Antibody Fv variants against a DUF2750 domain-containing protein

This site asks an antibody to cover nonpolar side chains while also accommodating the acids and bases scattered among them. The target, a DUF2750 domain-containing protein from Alteromonadaceae, presents tryptophan, isoleucine and leucine alongside lysine, arginine and carboxylates, across both helices and strands. All structures and binding effects here are model predictions, and experiments might show something different.

Target sequence: MAEAIDSTLLATIAQYTPEERLNYLVKEVVKHQQVWILTDNDGCVMLNTDDEDCAPVWPSEAFAQAWATGEWADCKAIAIELKTWRTRWTYGLEGDNVAIAAFPSDDEEGLVISAQEFDYELQQLINKKKVN

Starting Fv: VH: QVQLVQSGAEVKKPGASVKVSCKASGYTFTDYNIHWVRQAPGQGLEWMGRIYLRYGVTKYAPRLQDRVTMTRDTSTSTVYMELSSLRSEDTAVYYCARGDDDDNFVMYYWGQGTTVTVSS VL: DVVMTQSPLSLPVTLGQPASISCKSSQSLKLRYYPGPLNWFQQRPGQSPRRLIYEISNRDSGVPDRFSGSGSGTDFTLKISRVEAEDVGVYYCMQDLYPPFTFGQGTRLEIK

Folding the sequences together gives this model.
Amino acid sequence: MAEAIDSTLLATIAQYTPEERLNYLVKEVVKHQQVWILTDNDGCVMLNTDDEDCAPVWPSEAFAQAWATGEWADCKAIAIELKTWRTRWTYGLEGDNVAIAAFPSDDEEGLVISAQEFDYELQQLINKKKVN
Amino acid sequence: QVQLVQSGAEVKKPGASVKVSCKASGYTFTDYNIHWVRQAPGQGLEWMGRIYLRYGVTKYAPRLQDRVTMTRDTSTSTVYMELSSLRSEDTAVYYCARGDDDDNFVMYYWGQGTTVTVSS
Amino acid sequence: DVVMTQSPLSLPVTLGQPASISCKSSQSLKLRYYPGPLNWFQQRPGQSPRRLIYEISNRDSGVPDRFSGSGSGTDFTLKISRVEAEDVGVYYCMQDLYPPFTFGQGTRLEIK
Repeated sequence: MAEAIDSTLLATIAQYTPEERLNYLVKEVVKHQQVWILTDNDGCVMLNTDDEDCAPVWPSEAFAQAWATGEWADCKAIAIELKTWRTRWTYGLEGDNVAIAAFPSDDEEGLVISAQEFDYELQQLINKKKVN
Repeated sequence: QVQLVQSGAEVKKPGASVKVSCKASGYTFTDYNIHWVRQAPGQGLEWMGRIYLRYGVTKYAPRLQDRVTMTRDTSTSTVYMELSSLRSEDTAVYYCARGDDDDNFVMYYWGQGTTVTVSS
Repeated sequence: DVVMTQSPLSLPVTLGQPASISCKSSQSLKLRYYPGPLNWFQQRPGQSPRRLIYEISNRDSGVPDRFSGSGSGTDFTLKISRVEAEDVGVYYCMQDLYPPFTFGQGTRLEIK
């Protein structure tokens, strides 16, 4: 069987605020050293929110695939290694003025933050772990 | 001068397990992924998986995931790869490898290889 | 799994002449901010593999400038402008975008 998301975890995350989803995302990205995105035949999936384009990101394959329904059903989840994300994607997204949609769900687009702000959160957690 | 030094050659019977070690020096052990790659005699290279050393989190090649286990011991700066239920086709040289310091692209530093022979 | 197909599998070359090795992936390795996770390795007889090139075209430190990589999408090339005796060995391309990471079959370069 393919990996499934624990039902207790799903119930807990369903109660998260956008900020709590960001915190969970950052922890999982640093722990697993990868950021999950969706791709289709034309490239990365991007969301258009209010006044800006966003790159949606997820903490795991299972969460990204679970979001990929409806018009997104043919999209594939793929992992970007964290160091590649920090050295290439962060700067590319900033250069294109594309924000991050942090861990969107079926009902919500997730917290929208800059790629630089997302990188700051990652760096803060990385620094915390190095100190001890 | 990053160095990866692997344990010595092993001879095993089918059905047994083997545990290969890779001892790291010359850098801060916990901030890197270690990859394992094997090469059967006269054949190409096969990626087996990687372990992120700070948390011990692993990713395995799907066709090996039921038989491979990667662990680490941070107190000795050593990574282990264990392959169970050995078959003759598991005869290979097993390499550990680490990414480079700056851009973290994979498999820049390589161990010397460990020959594992599986025979009756 | 992404299949990496190299050609030729055997490449005899006269010293001082150019050599070219092709690598083709079974699906595109191109993403918007990820220029291509295509790497080239050299394995000299009796030695561990050595990375030559990462991200399609970036030479590692200590790799002679006669080695160059190019390509995009599904088609990639390693070139050696003037083959030297020390270049004998097997060359592998490898993609590190889609797990499991996969190598080409290898191209054996020999001096004829």

Numbering runs sequentially along each chain rather than by an antibody scheme. Binder residues carry VH or VL, and unprefixed residues belong to the target. Each round mutates the parent, meaning the best design so far.

Round 1 tests VH Y52T+N104D. VH Tyr52 rests against Gln33, while VH Asn104 only grazes Lys83. Predicted binding is much weaker, and the parent stays. The variant cannot be placed reliably on the target, so its contacts are unknown. Losing the aromatic ring is a plausible cost, though the added charge may contribute.

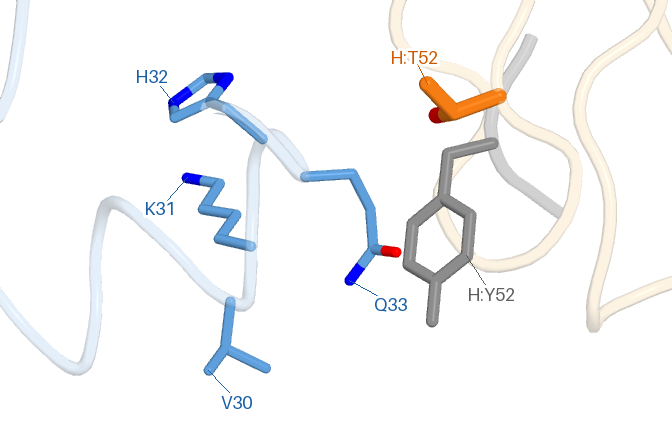
VH Y52T near Lys31, His32 and Gln33, with the old side chain gray, the new one orange and target residues blue. Throughout, dashed lines are the polar contacts of just the one model drawn; only those that persist from model to model count as bonds in the text.

Round 2 combines VH Y52V + VL Y33V. VH Tyr52 meets Gln33, and VL Tyr33 lies against Trp89, Gly92, Leu93 and Asp96, hydrogen bonding to the last. The pair is predicted to be strongly deleterious and is dropped. No dependable binding geometry emerges. Valine has neither tyrosine's reach nor its hydroxyl, which could matter at either position.

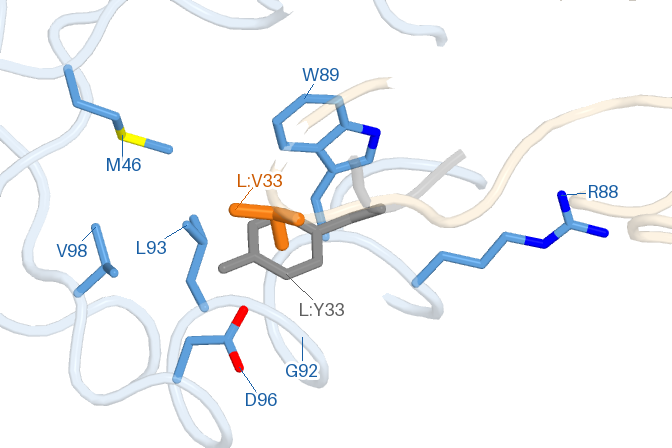
VL Y33V beside Trp89, Gly92, Leu93 and Asp96.

In round 3, VH R50S+N104D replaces the arginine that forms a salt bridge with Glu81 and the asparagine at the edge of Lys83. Predicted affinity is far lower, so neither is kept. The modelled complex is too uncertain to read. Both mutations make VH more negative, which may be unfavorable near Glu81.

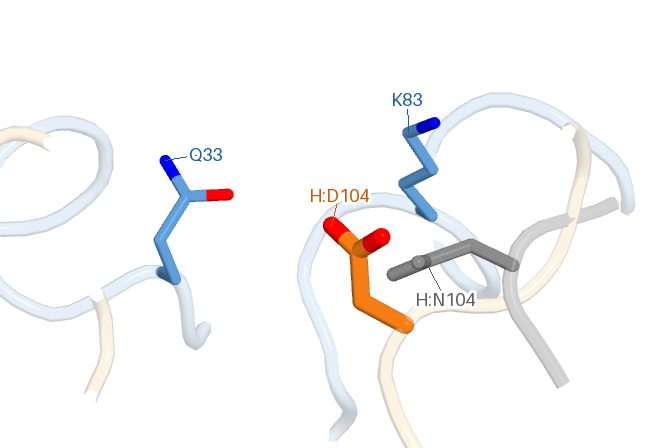
VH N104D with Gln33 and Lys83.

Round 4 brings VH Y52T+R54W. Besides the VH Tyr52 contact with Gln33, this affects VH Arg54, which lies along Lys129 and Lys130 and hydrogen bonds to the Lys129 backbone. The parent stands, as predicted binding is much weaker, with no trustworthy placement. Every variant lacking VH Tyr52 so far fares poorly, suggesting that the ring matters, but each carries a second mutation.

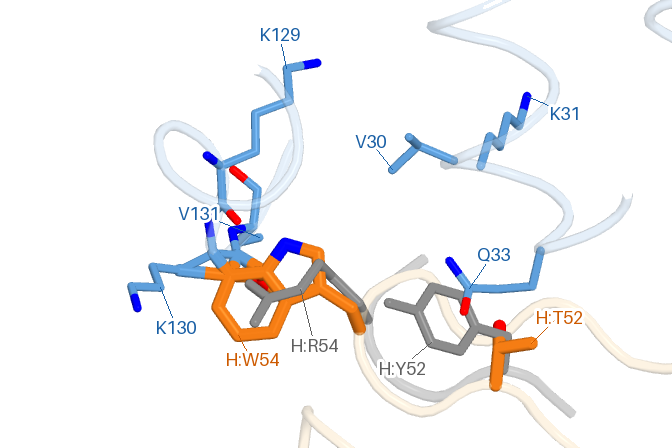
VH Y52T+R54W with Lys31, Gln33, Lys129 and Lys130.

Round 5 pairs VH R50K + VL L97S, altering the salt bridge to Glu81 and a nonpolar contact with Ile78, respectively. Predicted affinity is much lower, and the pair is discarded. Its contacts remain unresolved. Lysine preserves the charge, so the cost may lie in losing arginine's hydrogen-bonding geometry, leucine's bulk, or both.

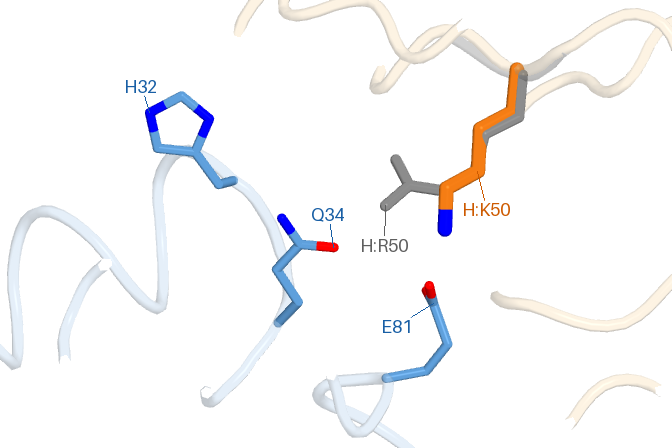
VH R50K near His32, Gln34 and Glu81.

Round 6 tests VH N33F+D100T, at two positions with no consistent target contact. Predicted binding is much stronger, and this variant becomes the parent. VH Phe33 now lies against Gln33, and VH Thr100 brushes Lys83. The ring probably covers surface that asparagine cannot reach, although removing the aspartate may also help.

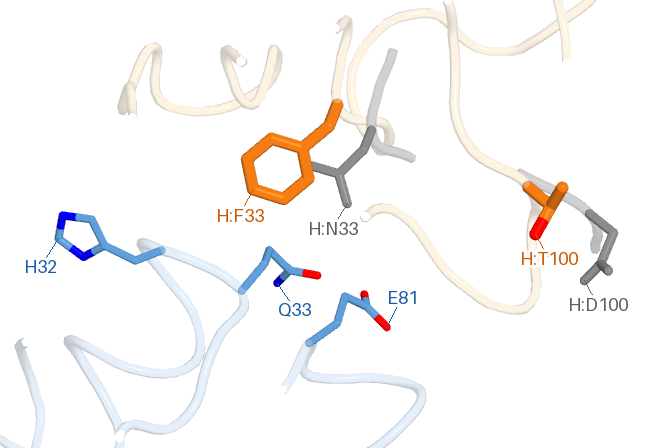
VH N33F+D100T with His32, Gln33 and Glu81.

Round 7 introduces VH V57D where valine touches Lys31 and His32. The mutation is predicted to be neutral and is not retained. VH Asp57 hydrogen bonds to His32. Elsewhere, VL gains contacts with Thr39, Gly43 and Cys44, while VH Phe33 loses Gln33, VH Arg50 its hydrogen bond to Gln34, and VL Leu31 its contact with Ile78. Gains and losses appear to cancel.

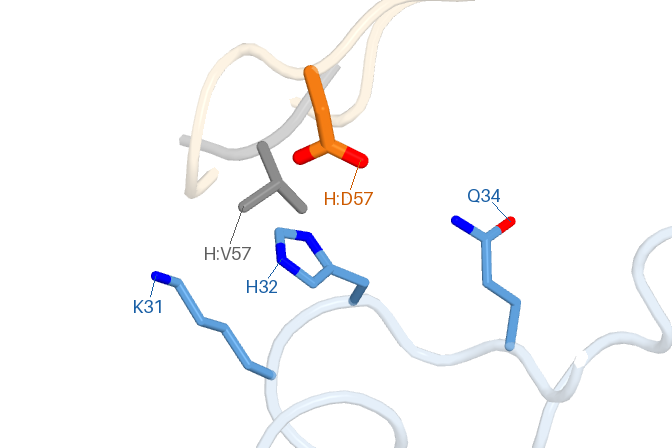
VH V57D beside Lys31, His32 and Gln34.

In round 8, VH F33H exchanges the ring lying against Gln33. Predicted affinity is far lower, so phenylalanine stays. VH His33 makes only glancing contact with His32 and Gln33, and a salt bridge gained between VL Arg32 and Asp96 does not compensate. This single mutation suggests that the position needs a larger, less polar ring than imidazole.

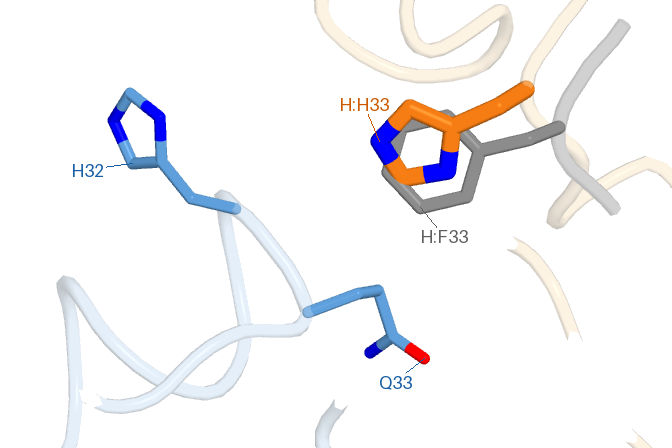
VH F33H next to His32 and Gln33.

Round 9 makes VL E55T, replacing the glutamate that pairs with Arg88. It is predicted to be strongly deleterious and is rejected. The variant has no reliable docked arrangement. Threonine is short and uncharged, so loss of the salt bridge is the likely cause.

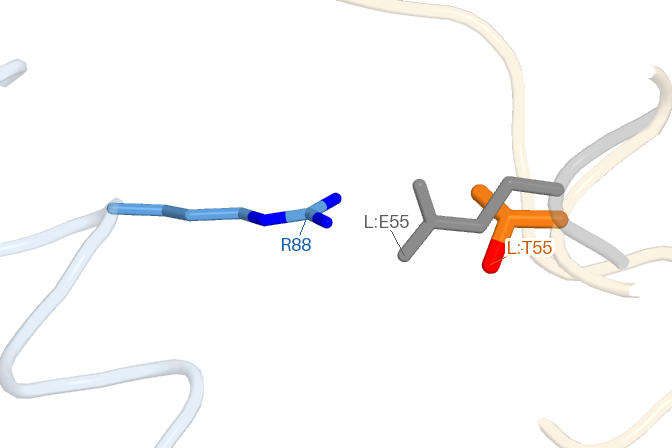
VL E55T with Arg88.

Round 10 tests VH R54Y+D101Y. In this parent, VH Arg54 only skims Lys129 and Lys130, and the backbone of VH Asp101 hydrogen bonds to Lys83. Predicted affinity is higher, and both mutations carry forward. VH Tyr54 lies along Lys129 and hydrogen bonds to its backbone, while VH Tyr101 preserves the bond to Lys83. VH Asp31 gains salt bridges to both of these lysines, and VH Tyr52 a hydrogen bond to Lys129. Removing a positive charge beside lysines may let this region settle, but neither mutation is tested alone.

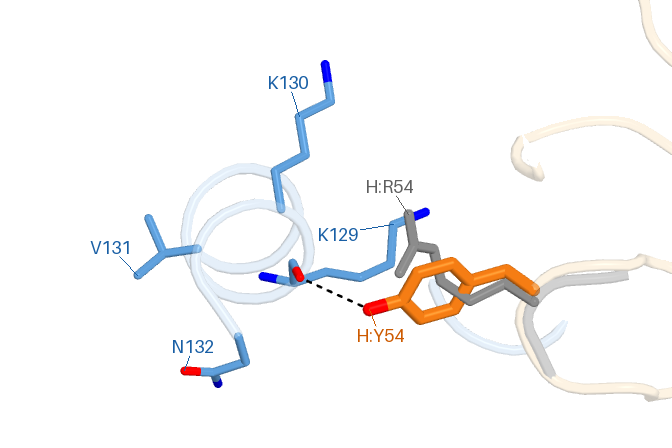
VH R54Y beside Lys129, Lys130, Val131 and Asn132.

Round 11 applies VH Y52H+Y54D. Both tyrosines hydrogen bond to Lys129, and VH Tyr52 also touches Gln33. Predicted binding is far weaker, leaving the parent unchanged. The new contacts cannot be assigned with confidence. An acid might seem suited to nearby lysines, but it apparently cannot make up for losing both tyrosines.

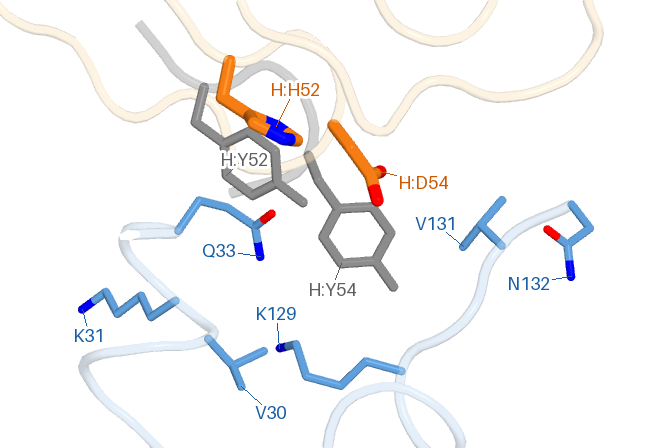
VH Y52H+Y54D with Lys31, Gln33 and Lys129.

Round 12 introduces VL P99Y, where proline makes no lasting contact. The mutation is predicted to be beneficial and joins the parent. VL Tyr99 sits against Trp36 and hydrogen bonds to Gln34, so its ring and hydroxyl seem well matched to this mixed patch. VL Leu31 also moves from Ile78 to Ile80, VL Arg32 reaches Trp89, and VH Asp103 meets Glu81.

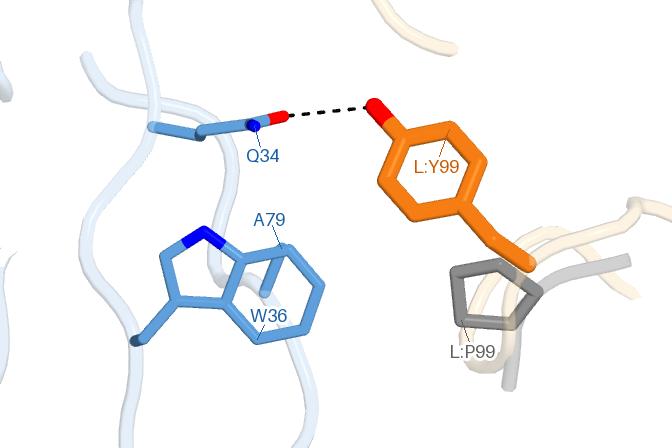
VL P99Y near Gln34, Trp36 and Ala79.

In round 13, VH T100S trims a residue in marginal contact with Lys83. Predicted affinity is essentially unchanged, and threonine remains. Serine makes the same faint contact, suggesting that the methyl group contributes little.

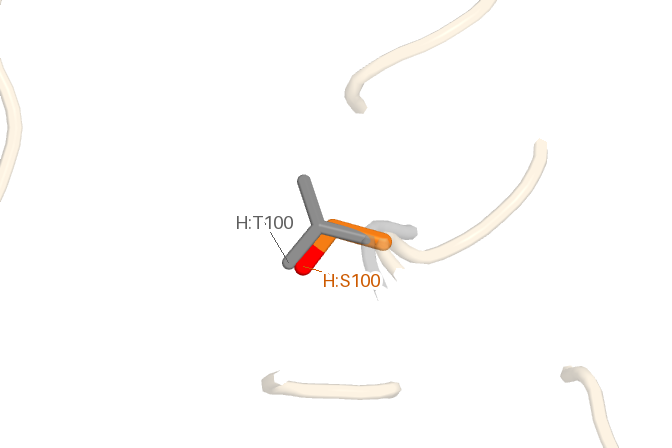
VH T100S, with no target residue close enough to draw.

Round 14 tests VL Y33K+P35E. VL Tyr33 covers Trp89, Gly92 and Leu93 and hydrogen bonds to Asp96, while VL Pro35 just reaches Arg88. Predicted binding is much weaker, and the parent holds. VL Lys33 forms a salt bridge with Asp96, but VL Glu35 finds no regular partner. The Fv shifts, losing the contacts with Ile80, Glu81 and Trp89 gained in round 12. An ion pair seems a poor substitute for aromatic packing, though removing proline may also alter the loop.

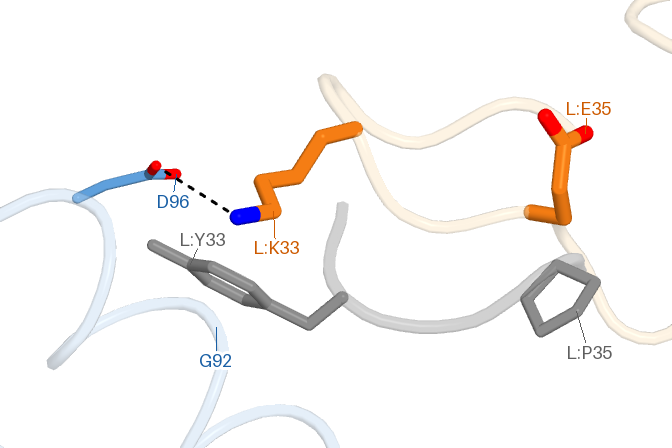
VL Y33K+P35E with Gly92 and Asp96.

Round 15 combines VH F33I + VL L31F. The phenylalanine contacts Gln33, and the leucine contacts Ile80 and Trp89. Predicted affinity is far lower, so both are set aside. VL Phe31 adds Ile37 and Thr39 to its neighbors, but VH Ile33 scarcely reaches Gln33 and Glu81. VL Arg32 loses Trp89 and VL Tyr34 loses Arg88. Loss of the VH ring fits round 8, although the bulkier VL residue may also displace its own loop.

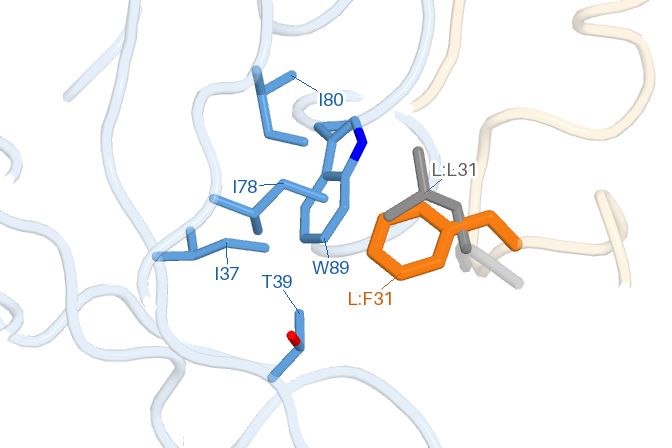
VL L31F among Ile37, Thr39, Ile78, Ile80 and Trp89.

Round 16 reverses a charge with VL R32E. The arginine touches Met46 and Trp89 and forms a salt bridge with Asp96. The mutation is predicted to be neutral, and the parent is kept. VL Glu32 instead meets Gly43 and Cys44, hydrogen bonding to the Cys44 backbone, which may offset the lost ion pair.

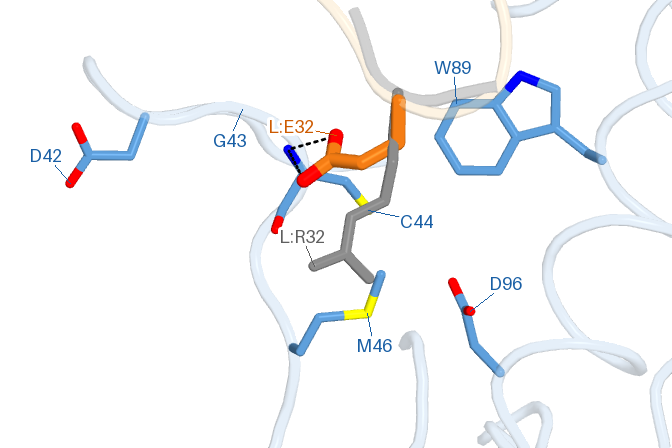
VL R32E near Gly43, Cys44, Met46, Trp89 and Asp96.

The best design is the round 12 variant, carrying VH N33F+R54Y+D100T+D101Y and VL P99Y. Its predicted binding is much stronger than that of the starting Fv, and its interface is modelled with confidence.

Final Fv: VH: QVQLVQSGAEVKKPGASVKVSCKASGYTFTDYFIHWVRQAPGQGLEWMGRIYLYYGVTKYAPRLQDRVTMTRDTSTSTVYMELSSLRSEDTAVYYCARGTYDDNFVMYYWGQGTTVTVSS VL: DVVMTQSPLSLPVTLGQPASISCKSSQSLKLRYYPGPLNWFQQRPGQSPRRLIYEISNRDSGVPDRFSGSGSGTDFTLKISRVEAEDVGVYYCMQDLYYPFTFGQGTRLEIK

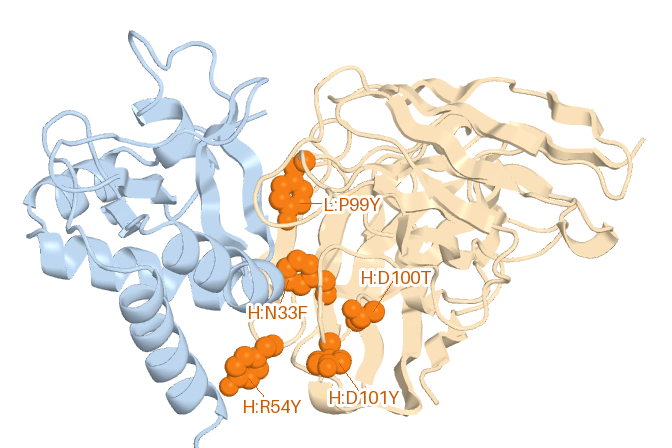
The final complex, with the target pale blue, the binder pale orange and side chains that differ from the start as orange spheres.

The predictions favor aromatic side chains across this site. Single mutations support phenylalanine at VH 33 against Gln33 and tyrosine at VL 99 against Gln34 and Trp36. Paired mutations point, less directly, to tyrosines at VH 52 and VH 54 around Lys129, and at VL 33 between Trp89 and Asp96. They are also consistent with keeping VH Arg50, which ends up bonded to Gln34, and the leucines at VL 31 and VL 97 over Ile80 and Ile78.

Salt bridges differ in predicted value: VL Glu55 opposite Arg88 is worth preserving, whereas VL 32 tolerates charge reversal. VH 57 accepts aspartate and VH 100 accepts serine. The predictions argue against trading the interface rings for smaller or charged residues, even where an opposite charge lies nearby.